# Shaping a minibinder against a TsaA-like protein

The target, a TsaA-like domain-containing protein from Desulfurococcales: MNFVCNAIGYVRRREELRAVKGKEEVFREGDELRSKEATIELLKEYCDGLDGIERGSLIWVIWYAHLSKDKPIKVHPFHDERFPEVGVFATRSPARPNPIGLSLCYVIDKVDCCLKVLGLDAVDSTPVLDIKLYSGGLDDPRELLKLVRRK

The starting design, a 77-residue minibinder: RKELPEFGARLTADESRERLERIDIEDFEDYSDEELYRFAANLYFYSQSAPIEPELGRRAYEAFKQVYRFLEERERR

The site centres on a target loop carrying Pro77, Phe78, Asp80, Arg82, Phe83, Pro84 and Val86. Nearby lie the target's residues 23–28 and 90–92. The binder meets this surface with its third and fourth helices.

All structures and outcomes here are computed, with no binding measured in the lab. Each trial alters the template, meaning the best design so far, which stays the same unless a trial beats it.

## The aromatic patch and its surroundings

Problem: Trial 1 makes p.Tyr44Phe + p.Phe64Val. Binder Tyr44 rests on target Phe78, while binder Phe64 meets target Phe27, Phe78 and Phe83. What happens with a hydroxyl and a ring removed?

Solution: Predicted binding is reduced, and the model cannot place the binder confidently. Valine may leave a gap among the target's rings, though either change could be responsible.

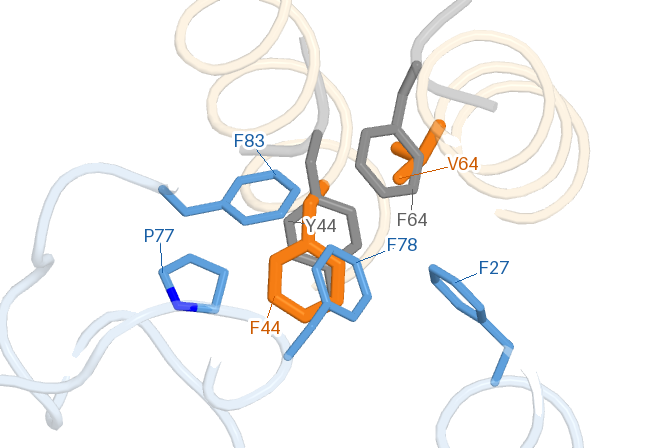
Changes p.Tyr44Phe + p.Phe64Val near target Phe27, Pro77, Phe78 and Phe83, with old side chains gray, new ones orange and target residues blue. These views use one predicted model apiece and draw its polar contacts as dashes; the discussion ignores those that don't recur across predictions.

Problem: Binder Ala40 only grazes target Phe83. How does p.Ala40Leu fare in trial 2?

Solution: Predicted binding is essentially unchanged. Leucine does pack against Phe83, and binder Tyr68 reaches target Lys23, but extra contact brings no clear gain.

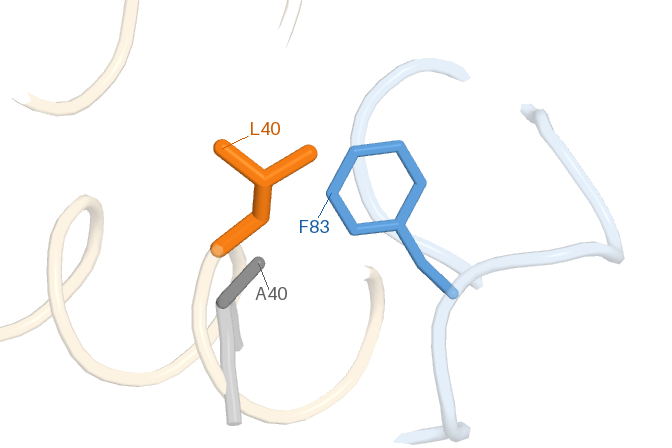
The p.Ala40Leu change beside target Phe83.

Problem: Trial 3 combines p.Tyr37Gln + p.Ala40Met + p.Ile52Tyr + p.Glu72Gln. Binder Tyr37 hydrogen-bonds to target Arg82 and lies against it and Phe83; binder Glu72 forms a salt bridge with that arginine. Binder Ala40 and Ile52 skim target Phe83 and Leu145, respectively. What follows?

Solution: The design scores below the template, with no reliable docking. Losing both a ring and a charge beside Arg82 is a plausible cause, but no change is isolated.

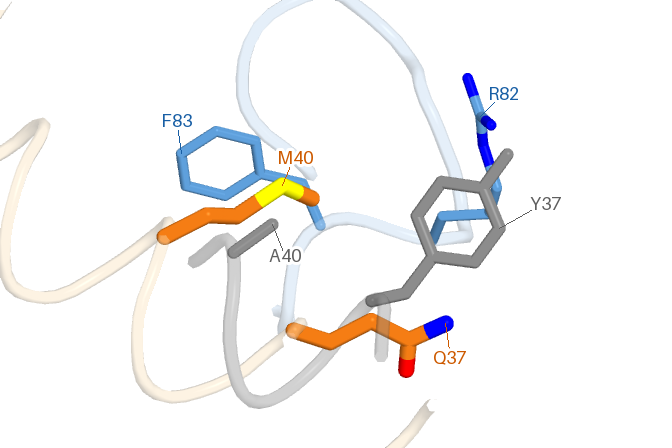
Changes p.Tyr37Gln + p.Ala40Met near target Arg82 and Phe83.

Problem: Trial 4 makes p.Ala13Pro + p.Phe45Val + p.Ile52Gly + p.Glu72Leu. Binder Ala13 has no steady target contact, Phe45 covers target Pro77, Val86 and Thr91, Ile52 brushes target Leu145, and Glu72 pairs with target Arg82. Which way does the prediction move?

Solution: Predicted affinity increases, and all four changes enter the template. Val45 keeps only target Val86, Gly52 skims target Pro141 and Leu145, and Leu72 hardly meets Arg82. Pro13 stays off the interface.

Elsewhere, binder Tyr44 gains target Pro77, Lys65 gains target Phe27, and Tyr68 gains target Phe78 while losing its hydrogen bond to Arg82. Smaller side chains may let the helices settle differently, although the credit belongs to the set.

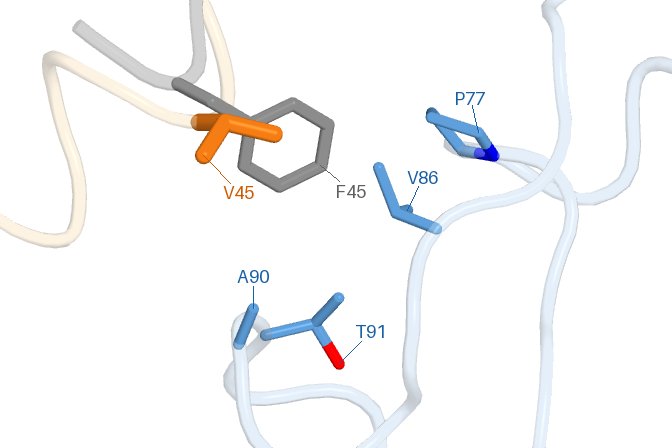
The p.Phe45Val change among target Pro77, Val86, Ala90 and Thr91.

Problem: Binder Ala40 now sits against target Phe83. Binder Tyr68 contacts target Phe27, Phe78 and Phe83 and hydrogen-bonds to Asp80. What does trial 5, p.Ala40Ser + p.Tyr68Lys, do?

Solution: Predicted affinity decreases sharply, and no trustworthy complex emerges. Both changes put polar groups against aromatic rings; losing the broad tyrosine face probably matters more.

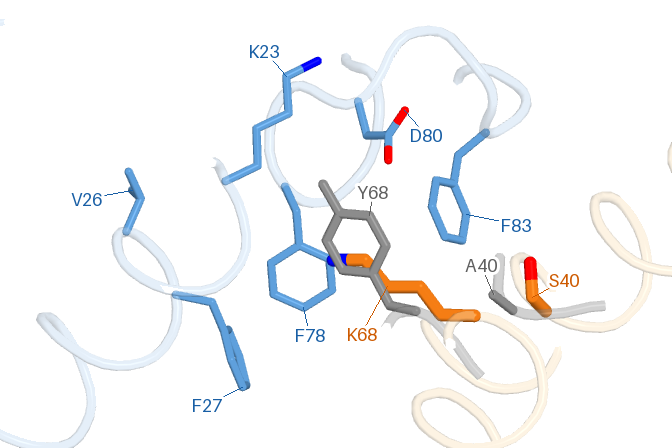
Changes p.Ala40Ser + p.Tyr68Lys with target Lys23, Val26, Phe27, Phe78, Asp80 and Phe83.

## The flanks at target Thr91 and Arg82

Problem: Binder Gln48 lightly touches target Ala90 and Arg92. What comes of p.Gln48Leu in trial 6?

Solution: This is a better predicted binder and becomes the template. Leucine packs against target Thr91 and Arg92. Both offer nonpolar carbon despite their polar groups, which probably suits leucine better than an amide.

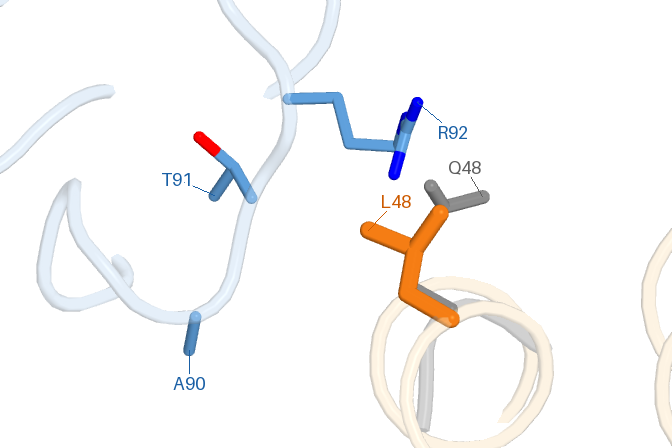
The p.Gln48Leu change beside target Ala90, Thr91 and Arg92.

Problem: Binder Glu75 makes a salt bridge with target Arg82. How does p.Glu75Trp compare in trial 7?

Solution: It scores far below the template. Tryptophan makes only glancing contact with the arginine. An aromatic ring can stack on arginine, but here it apparently cannot replace the charge pair.

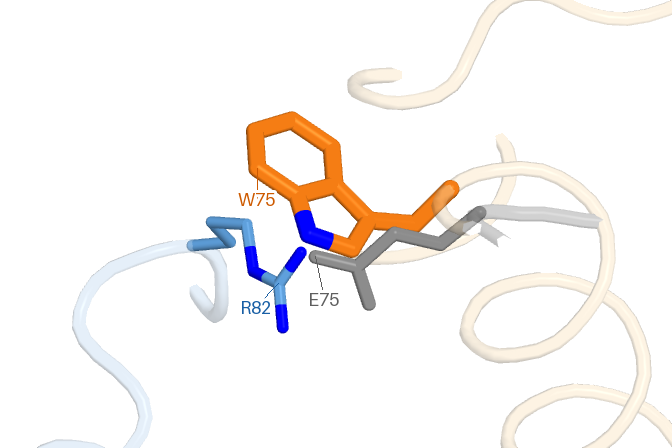
The p.Glu75Trp change beside target Arg82.

Problem: Trial 8 makes p.Ala40Leu + p.Arg76Met. In this template, binder Ala40 grazes target Phe83 and binder Arg76 grazes target Glu24. Does the pair make a difference?

Solution: The design scores about level with the template. Leu40 again leans on Phe83, and Met76 has no lasting target contact. Neither position appears to limit predicted binding.

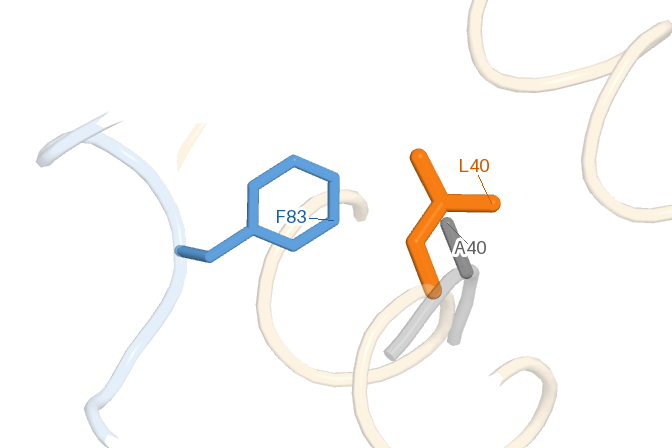
The p.Ala40Leu change next to target Phe83.

Problem: Binder Leu48 lies against target Thr91 and Arg92, and binder Leu72 now against target Glu24. What is the effect of trial 9, p.Leu48Val + p.Leu72Phe?

Solution: The pair is predicted to impair binding severely, leaving the binder's placement uncertain. Valine may fall short of Thr91, or phenylalanine may crowd its neighbours.

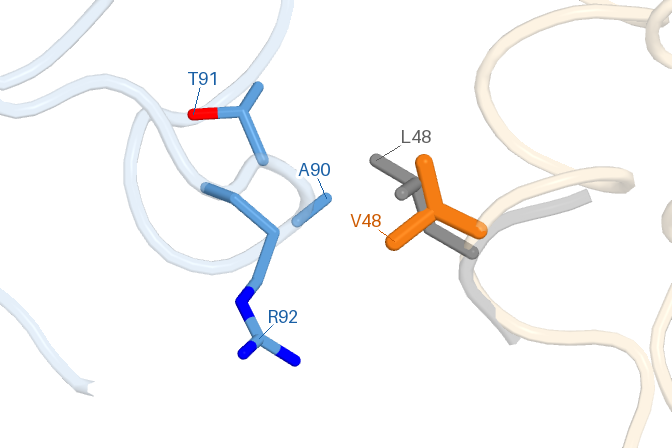
The p.Leu48Val change near target Ala90, Thr91 and Arg92.

Problem: Trial 10 makes p.Val45Ile + p.Glu75His. Binder Val45 contacts target Val86, and binder Glu75 pairs with target Arg82. Where does this design land?

Solution: It is a poorer predicted binder. Ile45 adds target Ala90, while His75 hydrogen-bonds to Arg82. A neutral hydrogen bond may be a weak substitute for the salt bridge, though isoleucine could also contribute.

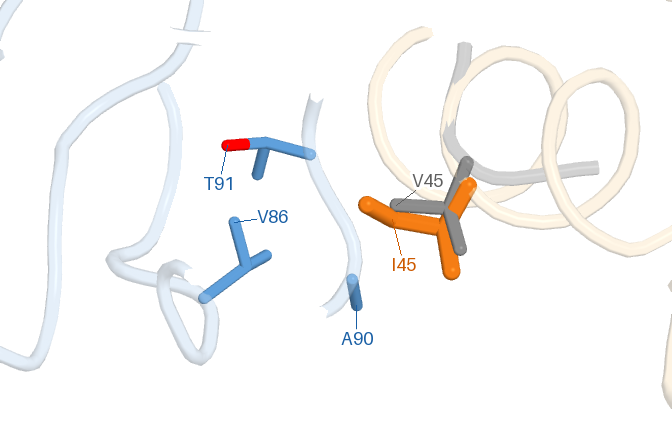
The p.Val45Ile change with target Val86, Ala90 and Thr91.

Problem: Binder Tyr37 hydrogen-bonds to target Arg82 and rests on it and Phe83, while binder Glu75 supplies the salt bridge. How does trial 11, p.Tyr37Ile + p.Glu75Asp, turn out?

Solution: Predicted binding is greatly reduced, with no dependable arrangement of the chains. Isoleucine lacks the ring and hydroxyl; aspartate keeps the charge but has less reach. Either could loosen the hold on Arg82.

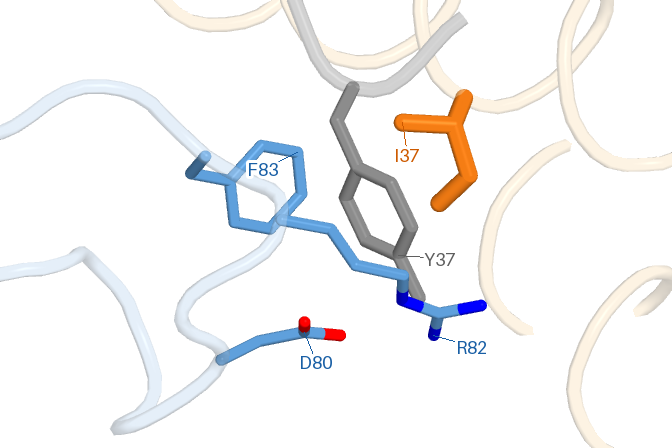
The p.Tyr37Ile change near target Asp80, Arg82 and Phe83.

Problem: Trial 12 makes p.Leu72Phe + p.Glu75Pro, where binder Leu72 touches target Glu24 and binder Glu75 pairs with target Arg82. How does the fourth helix respond?

Solution: The design scores far below the template and is not docked with confidence. Proline removes the charge and may distort the helix. Phe72 has now appeared in two steep declines, but never alone.

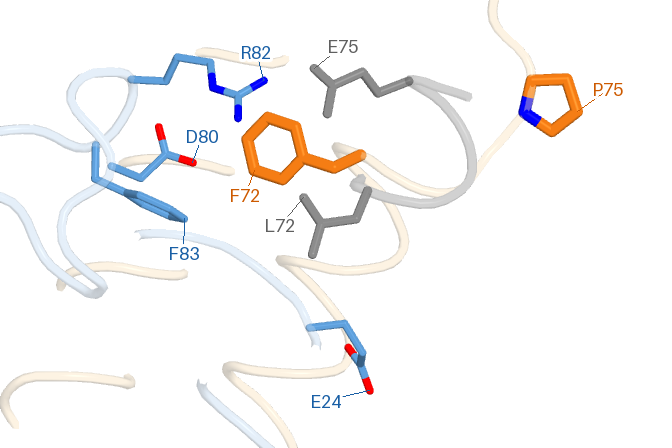
Changes p.Leu72Phe + p.Glu75Pro with target Glu24, Asp80, Arg82 and Phe83.

## The binder's loops and the contacts at Arg82

Problem: Binder Gly8 makes no steady target contact, and binder Pro51 just brushes target Leu145. What does p.Gly8Ser + p.Pro51Gly do to these loops in trial 13?

Solution: Predicted binding is improved, so both changes are carried forward. Ser8 remains off the target and Gly51 still only brushes Leu145. The contacts do not explain the gain.

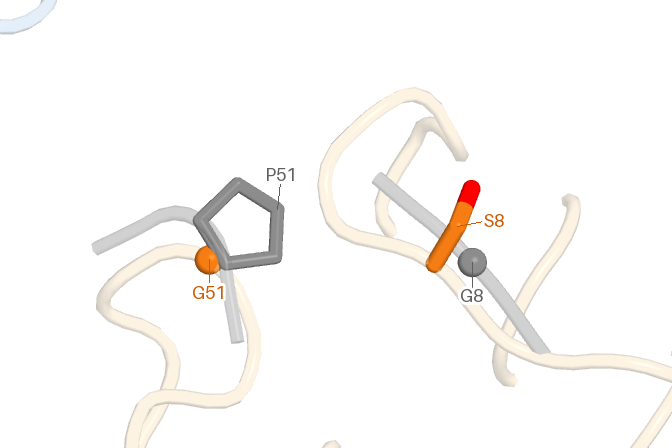
Changes p.Gly8Ser + p.Pro51Gly, with no target residue close enough to draw.

Problem: Binder Arg10, also in a loop, has no persistent target contact. What about p.Arg10Ala in trial 14?

Solution: Predicted affinity stays about the same. Alanine makes no steady contact either, consistent with a position outside the interface.

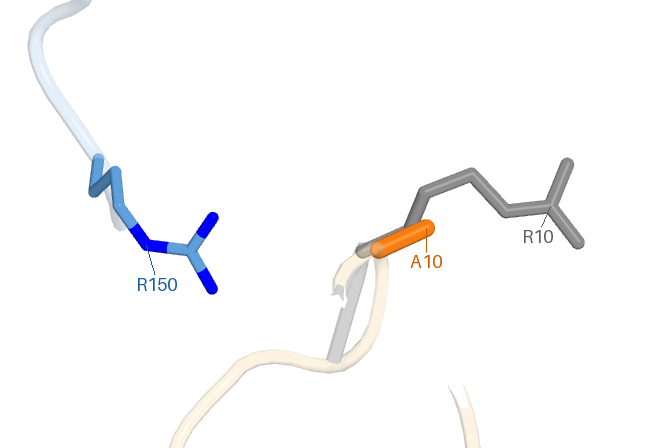
The p.Arg10Ala change with target Arg150.

Problem: Trial 15 makes p.Tyr37Ala alone, at the binder tyrosine that contacts target Arg82 and Phe83 and hydrogen-bonds to the arginine. What is the result?

Solution: Predicted affinity decreases steeply, and the model finds no convincing binding mode. This isolates Tyr37 as important. Its ring and hydroxyl probably hold the target loop in a way that alanine, glutamine and isoleucine cannot.

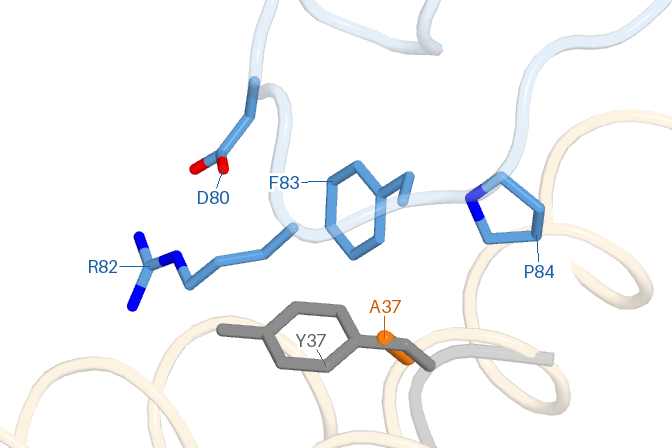
The p.Tyr37Ala change near target Asp80, Arg82, Phe83 and Pro84.

Problem: Binder Gly51 skims target Leu145, and binder Glu75 bridges to target Arg82. How does trial 16, p.Gly51Leu + p.Glu75Asn, score?

Solution: It is a much poorer predicted binder. Leu51 only skims target Leu145 and Arg149, Asn75 scarcely reaches Arg82, and binder Ala40 loses its packing against target Phe83. The missing salt bridge is the likely cause, though Leu51 may share the blame.

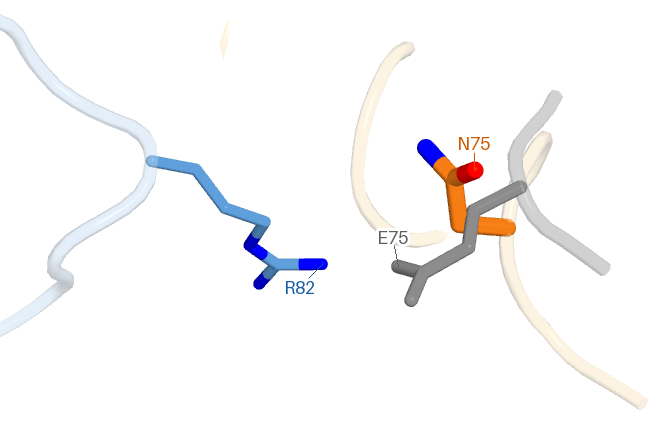
The p.Glu75Asn change beside target Arg82.

## The face toward target Val26 and Phe27

Problem: Trial 17 makes p.Asp33Glu + p.Tyr61Arg. Binder Asp33 has no steady target contact, and binder Tyr61 lightly touches target Phe27 and Phe78. What shifts?

Solution: The pair is predicted to improve binding and joins the template. Glu33 stays clear of the target, while Arg61 grazes target Glu25, Val26 and Phe78. Binder Phe64 and Lys65 trade target Phe27 for Val26, which binder Tyr68 also gains. This repacking, or attraction between Arg61 and Glu25, may help, but neither change is tested alone.

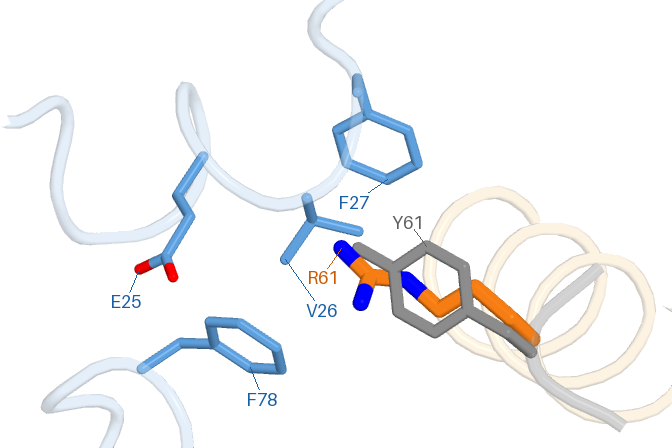
The p.Tyr61Arg change with target Glu25, Val26, Phe27 and Phe78.

Problem: Binder Tyr44 covers target Pro77 and Phe78, and binder Lys65 lies along target Val26. Where does p.Tyr44Gln + p.Lys65Val lead in trial 18?

Solution: Predicted binding is strongly reduced. Gln44 keeps Phe78 but loses Pro77, and Val65 contacts target Phe27 instead of Val26. Aromatic rings pack well on proline, so the lost tyrosine may matter, as may the shorter side chain at 65.

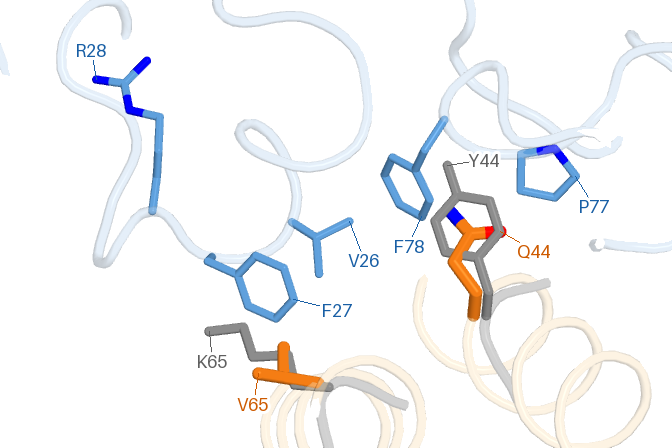
Changes p.Tyr44Gln + p.Lys65Val with target Val26, Phe27, Arg28, Pro77 and Phe78.

## The whole interface

The best design comes from trial 17 and carries the changes of trials 4, 6, 13 and 17. It scores far above the starting design, with a confidently predicted interface.

Its sequence: RKELPEFSARLTPDESRERLERIDIEDFEDYSEEELYRFAANLYVYSLSAGGEPELGRRAREAFKQVYRFLLERERR

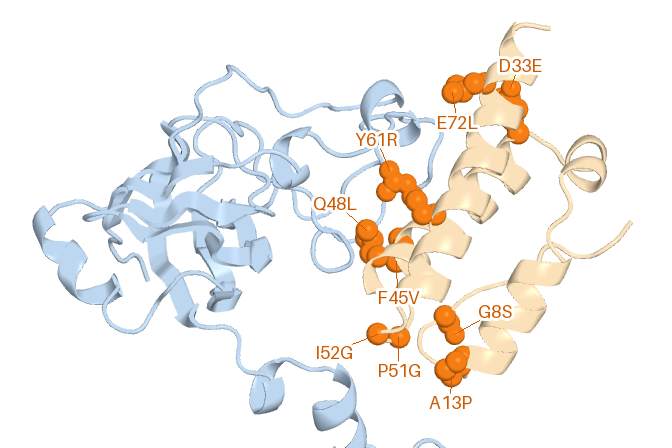
The final complex, with the target pale blue, the binder pale orange and side chains that differ from the start as orange spheres.

The predictions favor holding target Arg82 with two binder residues: Tyr37 for packing and a hydrogen bond, and Glu75 for a salt bridge. Single changes support both, and every design replacing either scores lower. The starting salt bridge from binder position 72 appears dispensable; leucine there ends up against target Lys23 and Phe27.

They also favor aromatic binder residues over the target's nonpolar patch: Tyr44 on Pro77 and Phe78, Phe64 on Val26, Phe78 and Phe83, and Tyr68 on Val26, Phe27 and Phe83, with a hydrogen bond to Asp80. The evidence here comes from combined changes, as it does for binder Val45 against target Val86, Arg61 near target Glu25, and the glycines at 51 and 52. Leucine at binder position 48, against target Thr91, has a trial of its own behind it.

By these predictions, a design should avoid losing the charge or reach of binder Glu75, stripping the rings from 37, 44, 64 or 68, and probably shortening Leu48 or enlarging Leu72. Extra bulk at binder position 40 adds contact with no predicted benefit.